# Designing a minibinder for a putative phosphopantetheinyl transferase

The target is a putative phosphopantetheinyl transferase from Mobilicoccus; the sequence may be one domain of it.

Target sequence: MCPVNEPACDEVHVYSTSTDFAPWADHLLDDVERGTLATLHRARDRAGYVSAHTLLRYALARHAGVPEAEQRFHRRCVLCGGPHGKPRLVPPGLSPTDALMADPGTPHVNLSYTGDRIVLALCADRPVGIDVERWDGTSFAGFASVALTPAEARELLEFDVAEREVARAVWWCRKEAVLKATGHGLRVDARRLRVTAPDHPPALLDWTDEAVPRPTVTMADLPVRGRYTAALAVAGDAPFAVRLHEVSAFTDTES

Starting binder, 65 residues: MKEIDYLSDVPASSLKVLLMRYFSERGLDEAPEEVLTLNKEELRAIMEEYDISIFIDGYFLKIKE

Predicted structure:
């Protein structure tokens, strides 16, 4: 983290809201998003999707100066080239498919949403990964065998039984944040990285994947309302400051 | 446009966590007991059996239904 008496350092803006933020705002979504939305049949899932993707636009309007309804996105997956990668805002006047081979120069963003909670991280110059998890989202039998290293599984057993539900969620959340911050996180099995136990500050401790190089990341825990946990990972080892924004309702007077 | 093969790009741990969460939420813990030991082809068969579809939202895996 940045010392308070030093020159400005990188800022990571973290927005947090609920699925009530903008469940009505599907008119803002583009054709890719509308295609996904059409496949979601539960009202809760639709509300979460529309609100999350509106929160993305809300934040970018404030940091990149492009009104929500005018934003266009590049979503190239670095693994396969398909349209399911992390979204990047396309600068005005450029085509999403033609002008930007690798880096559009706009802020890095990452979304996560589960239950009724939505979080978004935004950083001008550094890739970010953010994750939010319900405390009970990893409570199934066998979670440790598929998601934790042997060392982490042993550390889990040192927690009181009543604390293990949240502990598993924190471990998973931290791992997901790291994996989402990298360009190749979708290919790395959770058992091939080790993060700090929940009672310690978040950090990447070990990386045993042979195909994807170990990323350099700096991490932070994030406060979140309700029975959720959230984690942030930011590419590189430079200090950063977190700026928290809790927002309650989207207002669209001229949509 | 080419169809994207999500299973070739998704780690088994992520898919297993997602599926176990799906089954636990619906009280189906006993039916997919072996999911934790399956390879990706076998997981695809389970997904077909239960009519489960996934999507990726900025490297975030979600169930469609």

All structures and binding effects described here are computed from models, and no experiment has yet tested them.

## The second helix and its neighbors

The first template is the starting design. What if glutamate 25 to methionine, tyrosine 59 to tryptophan and glutamate 65 to glutamine are made together? Glu25, on helix 2, only grazes the target's Arg134. Tyr59, in the loop between the strands, lies against the target's Cys77, Gly85, Lys86 and Leu186, and its side chain hydrogen-bonds to the backbone of Val78. Glu65, at the tail, skims Leu40 and His41.

Prediction: Affinity is about the same, so the template stays. Trp59 keeps Gly85 and Lys86 but loses the hydrogen bond, while Met25 settles against Arg134. One large aromatic probably substitutes for another at position 59.

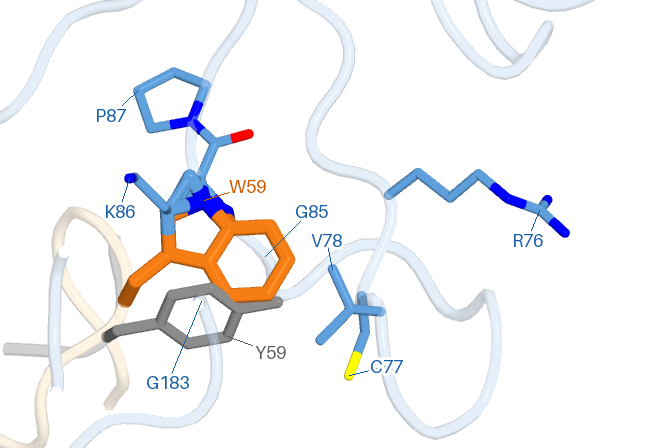
Tyrosine 59 to tryptophan beside the target's Gly85, Lys86 and Gly183, with the old side chain gray, the new one orange and target residues blue. Each close-up shows one of several predicted models, with close polar atoms joined by dashes; the text goes by what most predictions agree on, which may be fewer bonds.

How does the same template take serine 13 to asparagine, methionine 20 to serine and leucine 36 to glutamine? Ser13, at the start of helix 2, hydrogen-bonds to the target's Asp189 and to the backbone of Ala190. Met20, further along, touches Phe140. Leu36, on helix 3, sits against Gly142 and Val146.

Prediction: Binding is essentially unchanged, and the template stands. Asn13 still hydrogen-bonds to Asp189, Ser20 still reaches Phe140, and Gln36 adds a hydrogen bond to the backbone of Ala141. The polar replacements seem tolerable because most of these contacts survive.

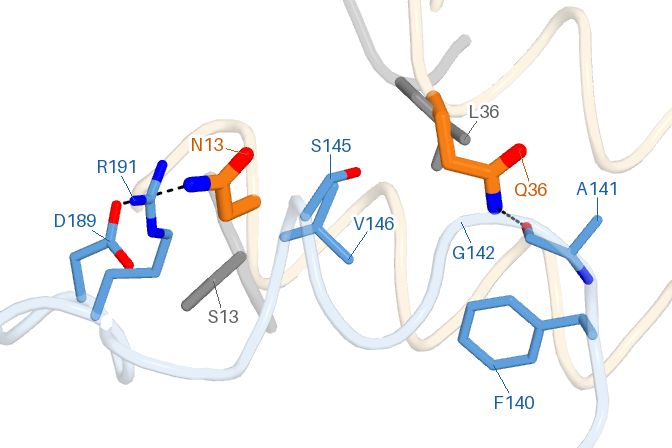
Serine 13 to asparagine and leucine 36 to glutamine near the target's Asp189, Ala141, Gly142 and Val146.

Can helix 2 carry serine 13 to tryptophan, methionine 20 to arginine and arginine 21 to histidine? Ser13 and Met20 have the contacts just described. Arg21 forms a salt bridge with the target's Glu133 and hydrogen-bonds to the backbone of Gly137.

Prediction: This is a far poorer binder, and the template is kept. The model cannot place the variant reliably, so there are no new contacts to interpret. A bulky tryptophan replacing a small serine may be part of the trouble, but the three changes cannot be separated.

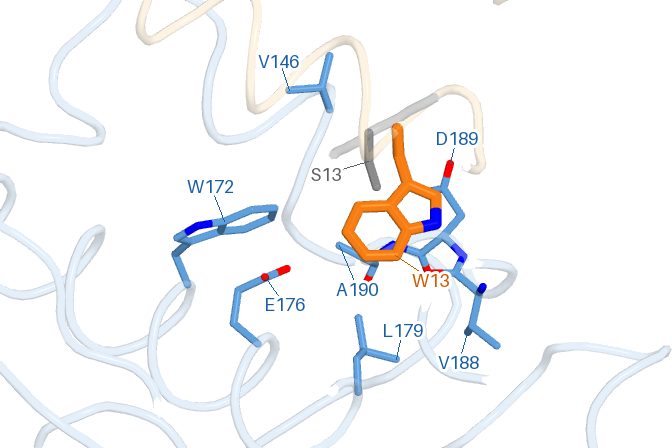
Serine 13 to tryptophan, laid onto the earlier design's pose, near the target's Val146, Trp172, Asp189 and Ala190.

What do valine 17 to methionine and serine 24 to tyrosine do? Val17, in the middle of helix 2, nestles among the target's Phe140, Phe143 and Trp172. Ser24, near the helix's end, has no steady contact.

Prediction: Affinity barely differs, and the template remains. Met17 keeps all three aromatic neighbors and adds Val146. Tyr24 meets Ser139 and Phe140 and hydrogen-bonds to the backbone of Asp136. The binder also shifts, losing contacts around Pro11, which may offset these gains.

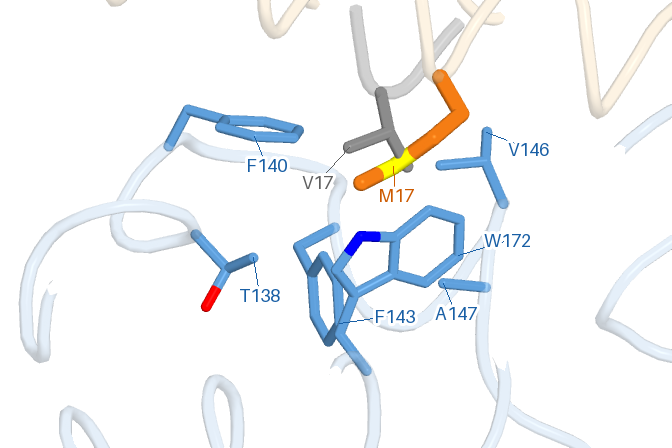
Valine 17 to methionine among the target's Phe140, Phe143, Val146 and Trp172.

## The second strand and the tail

What follows from leucine 36 to tyrosine, phenylalanine 60 to glutamate and lysine 64 to arginine? Leu36 rests on the target's Gly142 and Val146. Phe60, on strand 2, lies against Tyr113 and Lys180. Lys64, in the tail, touches Thr39 and Leu40.

Prediction: The trio makes a better binder and becomes the new template. Glu60 forms a salt bridge with Lys180 and hydrogen bonds with Ser112 and the backbone of Tyr113, despite the nearby negative charge of Asp131. Arg64 hydrogen-bonds to Thr39, and Tyr36 meets Ala141 and Gly142. Glutamate's charge match with Lys180 is a likely contributor, though the changes came together.

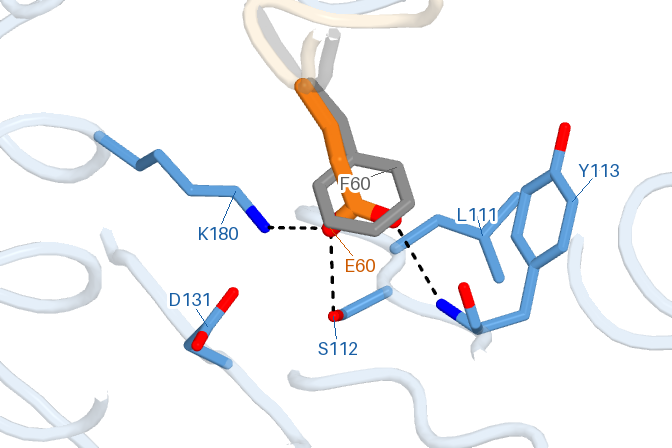
Phenylalanine 60 to glutamate near the target's Ser112, Tyr113, Asp131 and Lys180.

Does the new template depend on its tail arginine? Here arginine 64 to lysine is paired with serine 14 to threonine. Arg64 hydrogen-bonds to the target's Thr39; Ser14, on helix 2, grazes Trp172 and Glu176.

Prediction: There is no real difference, and the template holds. Lys64 gives up the hydrogen bond but touches Thr39 and Leu40, while Thr14 sits much as serine did. Either positive side chain appears to serve at position 64.

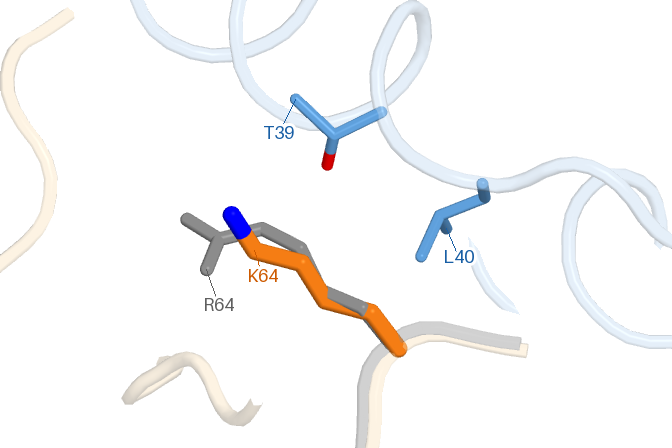
Arginine 64 to lysine beside the target's Thr39 and Leu40.

## The helix 2 core and the strand edge

Could a charge work at the center of helix 2? Valine 17 to arginine is made with aspartate 9 to valine. Val17 is still set among the target's Phe140, Phe143 and Trp172; Asp9, at the end of helix 1, skims Leu79 and Leu186.

Prediction: Affinity is far lower, and the template stays. Arg17 gains a salt bridge with Glu133 but loses Phe143. A charged side chain is probably a poor fit for this largely aromatic surface, though Val9 may also contribute.

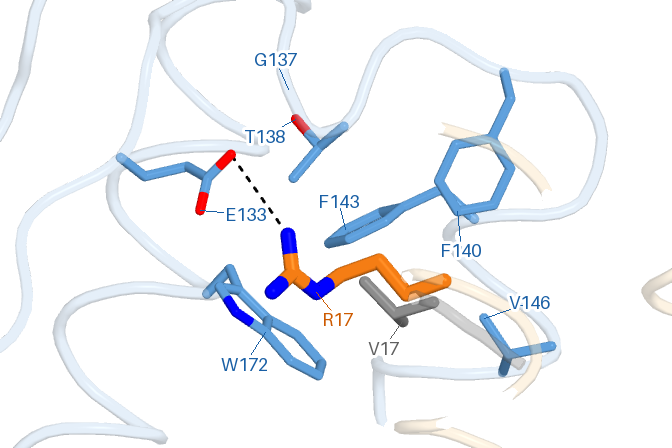
Valine 17 to arginine near the target's Glu133, Phe140, Phe143 and Trp172.

How much rests on the aromatic ring of strand 1? The step combines phenylalanine 55 to asparagine with aspartate 9 to asparagine. Phe55 packs against the target's Thr36, Leu40 and Tyr49.

Prediction: The pair impairs binding, and the template is retained. Asn55 hydrogen-bonds to Thr39 but no longer fills the space beside Leu40 and Tyr49, while Asn9 touches Leu79. Lost nonpolar contact at position 55 is a plausible cause.

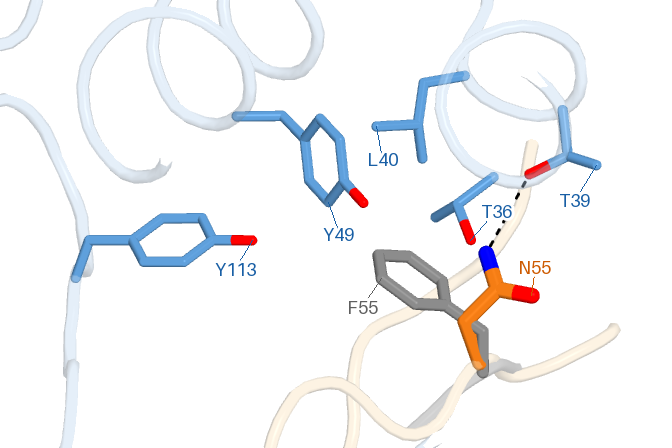
Phenylalanine 55 to asparagine near the target's Thr36, Thr39, Leu40 and Tyr49.

What if valine 17 to serine meets glutamate 65 to asparagine? Val17 has the same aromatic neighbors. In this template, Glu65 forms a salt bridge with the target's Arg42 and pairs through its backbone with His41 and Arg42.

Prediction: Binding is severely impaired, and the template is unchanged. Ser17 touches only Trp172, and Asn65 merely grazes its surroundings. Serine is probably too small and polar for the aromatic pocket, but the tail change is not isolated.

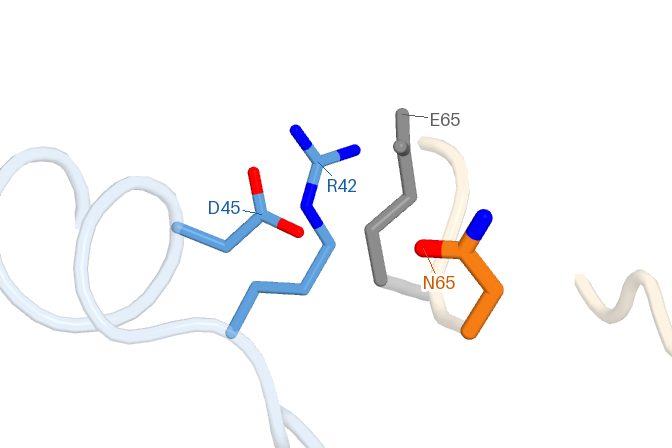
Glutamate 65 to asparagine near the target's Arg42 and Asp45.

## Loop, tail and first helix

What happens with valine 10 to tryptophan, methionine 20 to leucine and serine 24 to glutamine? Val10, in the loop before helix 2, brushes the target's Leu186. Met20 touches Phe140, and Ser24 skims Ser139.

Prediction: This is a much poorer binder, and the template carries on. Trp10 does reach Leu186 and Arg187, Leu20 keeps Phe140, and Gln24 hydrogen-bonds to the backbones of Asp136 and Ser139. Contacts around Pro11 and Ser13 are lost, but the contacts alone do not explain so large a drop.

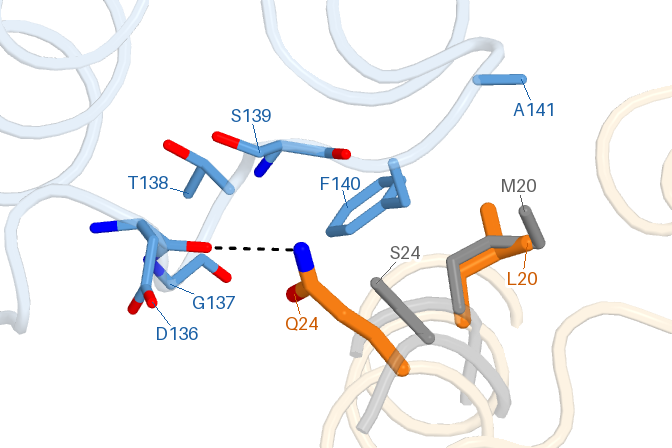
Methionine 20 to leucine and serine 24 to glutamine near the target's Asp136, Ser139 and Phe140.

Does reversing the tail's charge matter? Glutamate 65 to lysine is tried with isoleucine 56 to leucine. Glu65 has its salt bridge with the target's Arg42; Ile56, on strand 1, touches His84 and Leu186.

Prediction: Affinity is nearly level, and the template is not replaced. Lys65 loses the salt bridge and only grazes His41, while Leu56 keeps His84. The tail's charge pairing probably adds little.

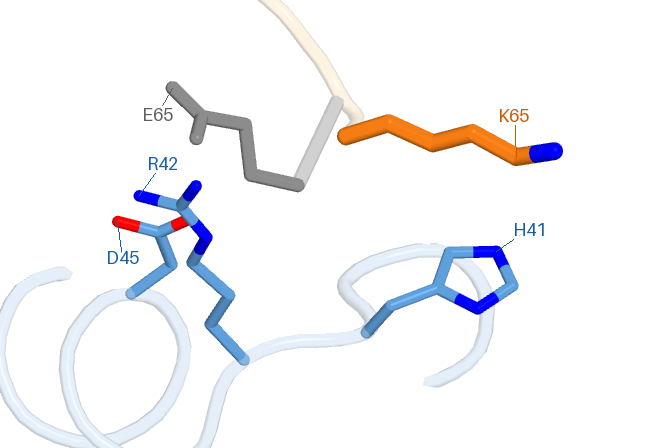
Glutamate 65 to lysine near the target's His41, Arg42 and Asp45.

Next, what of isoleucine 4 to alanine with methionine 20 to lysine? Ile4, on helix 1, lies against the target's His84, and Met20 against Phe140.

Prediction: The result is a poorer binder, and the template survives. Ala4 has no steady contact, while Lys20 still touches Phe140. Losing nonpolar bulk at position 4 may hurt, as may placing a charge at position 20.

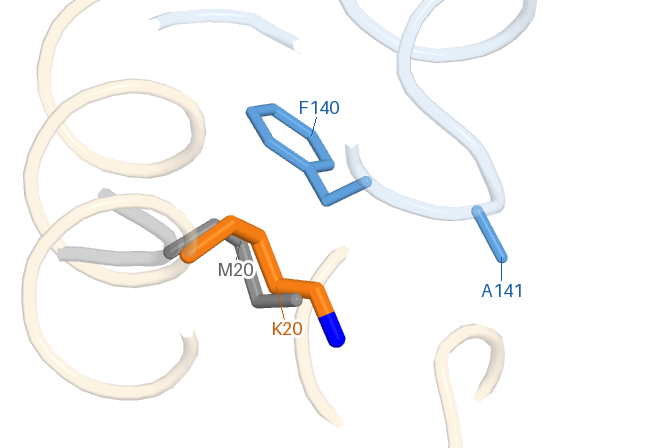
Methionine 20 to lysine beside the target's Phe140 and Ala141.

## Back to the strands and the third helix

Can an aromatic return to strand 2? Glutamate 60 to tyrosine comes with aspartate 9 to lysine and glutamate 65 to aspartate. Glu60 holds its salt bridge with the target's Lys180 and its hydrogen bonds with Ser112 and the backbone of Tyr113.

Prediction: Affinity is lower, and the template is kept. Tyr60 touches Lys180 but makes none of those polar contacts, and Asp65 loses the salt bridge with Arg42. The missing negative charge at position 60 is a likely factor, not a proven one.

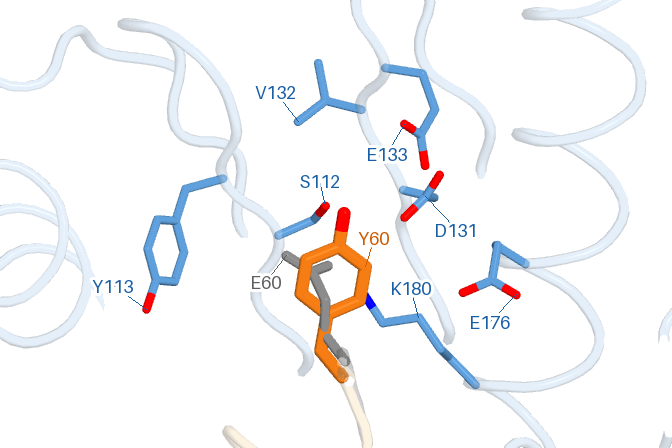
Glutamate 60 to tyrosine near the target's Ser112, Tyr113, Asp131 and Lys180.

What about histidine at that position? Glutamate 60 to histidine joins tyrosine 36 to threonine and arginine 64 to tyrosine. Tyr36 touches the target's Ala141 and Gly142, and Arg64 hydrogen-bonds to Thr39.

Prediction: The combination weakens binding, so the template stays put. His60 only grazes its former partners, Tyr64 keeps touching Thr39, and Thr36 reaches Phe140, Gly142 and Val146. Losing the charge pairing with Lys180 again offers a reasonable, unisolated explanation.

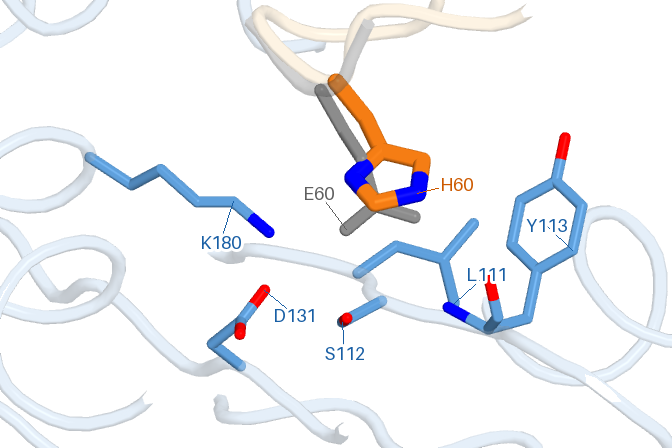
Glutamate 60 to histidine near the target's Ser112, Tyr113, Asp131 and Lys180.

How do proline 11 to serine, serine 24 to tyrosine and tyrosine 59 to aspartate fare together? Pro11, in the loop before helix 2, lies along the target's Leu186 to Asp189. Ser24 skims Ser139. Tyr59 covers Cys77, Gly85, Lys86, Gly183 and Leu186.

Prediction: The trio improves binding and becomes the template. Asp59 forms a salt bridge with Lys180 and a hydrogen bond with Asn110. Ser11 pairs with Leu186 backbone to backbone, and Tyr24 rests on Ser139 and Phe140. A second negative charge facing Lys180 probably helps, but no single change can claim the gain.

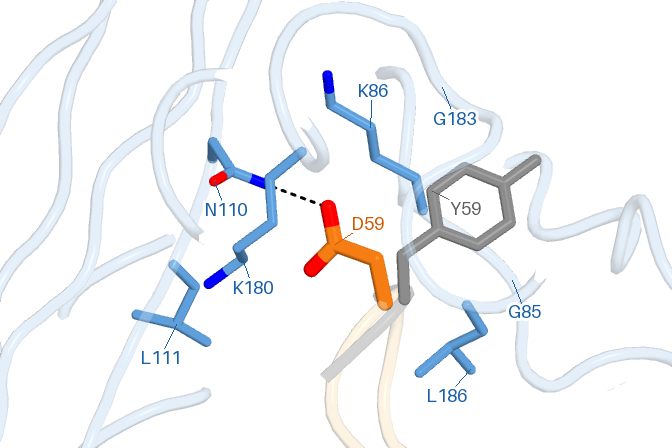
Tyrosine 59 to aspartate near the target's Asn110, Lys180, Gly183 and Leu186.

What do two valines bring to helix 3, through proline 32 to valine and tyrosine 36 to valine? Pro32 has no steady contact, and Tyr36 touches only the target's Gly142.

Prediction: This pair is a better binder and replaces the template. Yet Val32 only skims Phe140 and Ala141, and Val36 only grazes Gly142, Ser145 and Val146. Such faint contacts do not account for the gain.

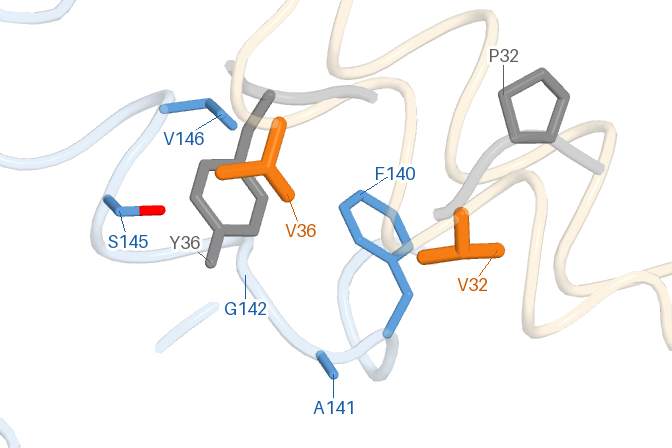
Proline 32 to valine and tyrosine 36 to valine near the target's Phe140, Ala141, Gly142 and Val146.

That last design is the best of all, with a predicted affinity far higher than the starting binder's.

Final binder: MKEIDYLSDVSASSLKVLLMRYFYERGLDEAVEEVVTLNKEELRAIMEEYDISIFIDGDELKIRE

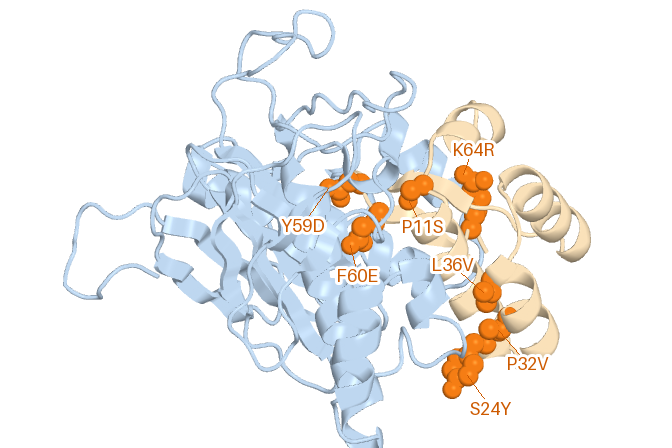
The whole final complex, with the target pale blue, the binder pale orange and side chains that differ from the start shown as orange spheres.

## What this target wants from a binder

The predictions favor a nonpolar side chain at position 17, facing the target's Phe140, Phe143 and Trp172. Valine and methionine both serve; arginine and serine appear only in far poorer designs, each with a partner change.

Near Lys180, they favor negative charge. Glutamate 60 and aspartate 59 both arrived in improved designs, and replacing Glu60 with tyrosine or histidine coincided with losses. Tryptophan at 59 was neutral in the starting design.

Nonpolar bulk looks useful at position 55, against Leu40, and at position 4, near His84. At position 13, a small polar residue suits Asp189: serine and asparagine are tolerated, while tryptophan is best avoided. Arginine 21, paired with Glu133, is worth keeping, though its only replacement came in a bundle.

Position 20 is less clear: serine was neutral, while arginine, leucine and lysine all came in poorer combinations. Tyrosine 24 is acceptable and may help. Positions 36, 64 and 65 tolerate several side chains, so they are places to adjust other properties, not the first places to seek affinity.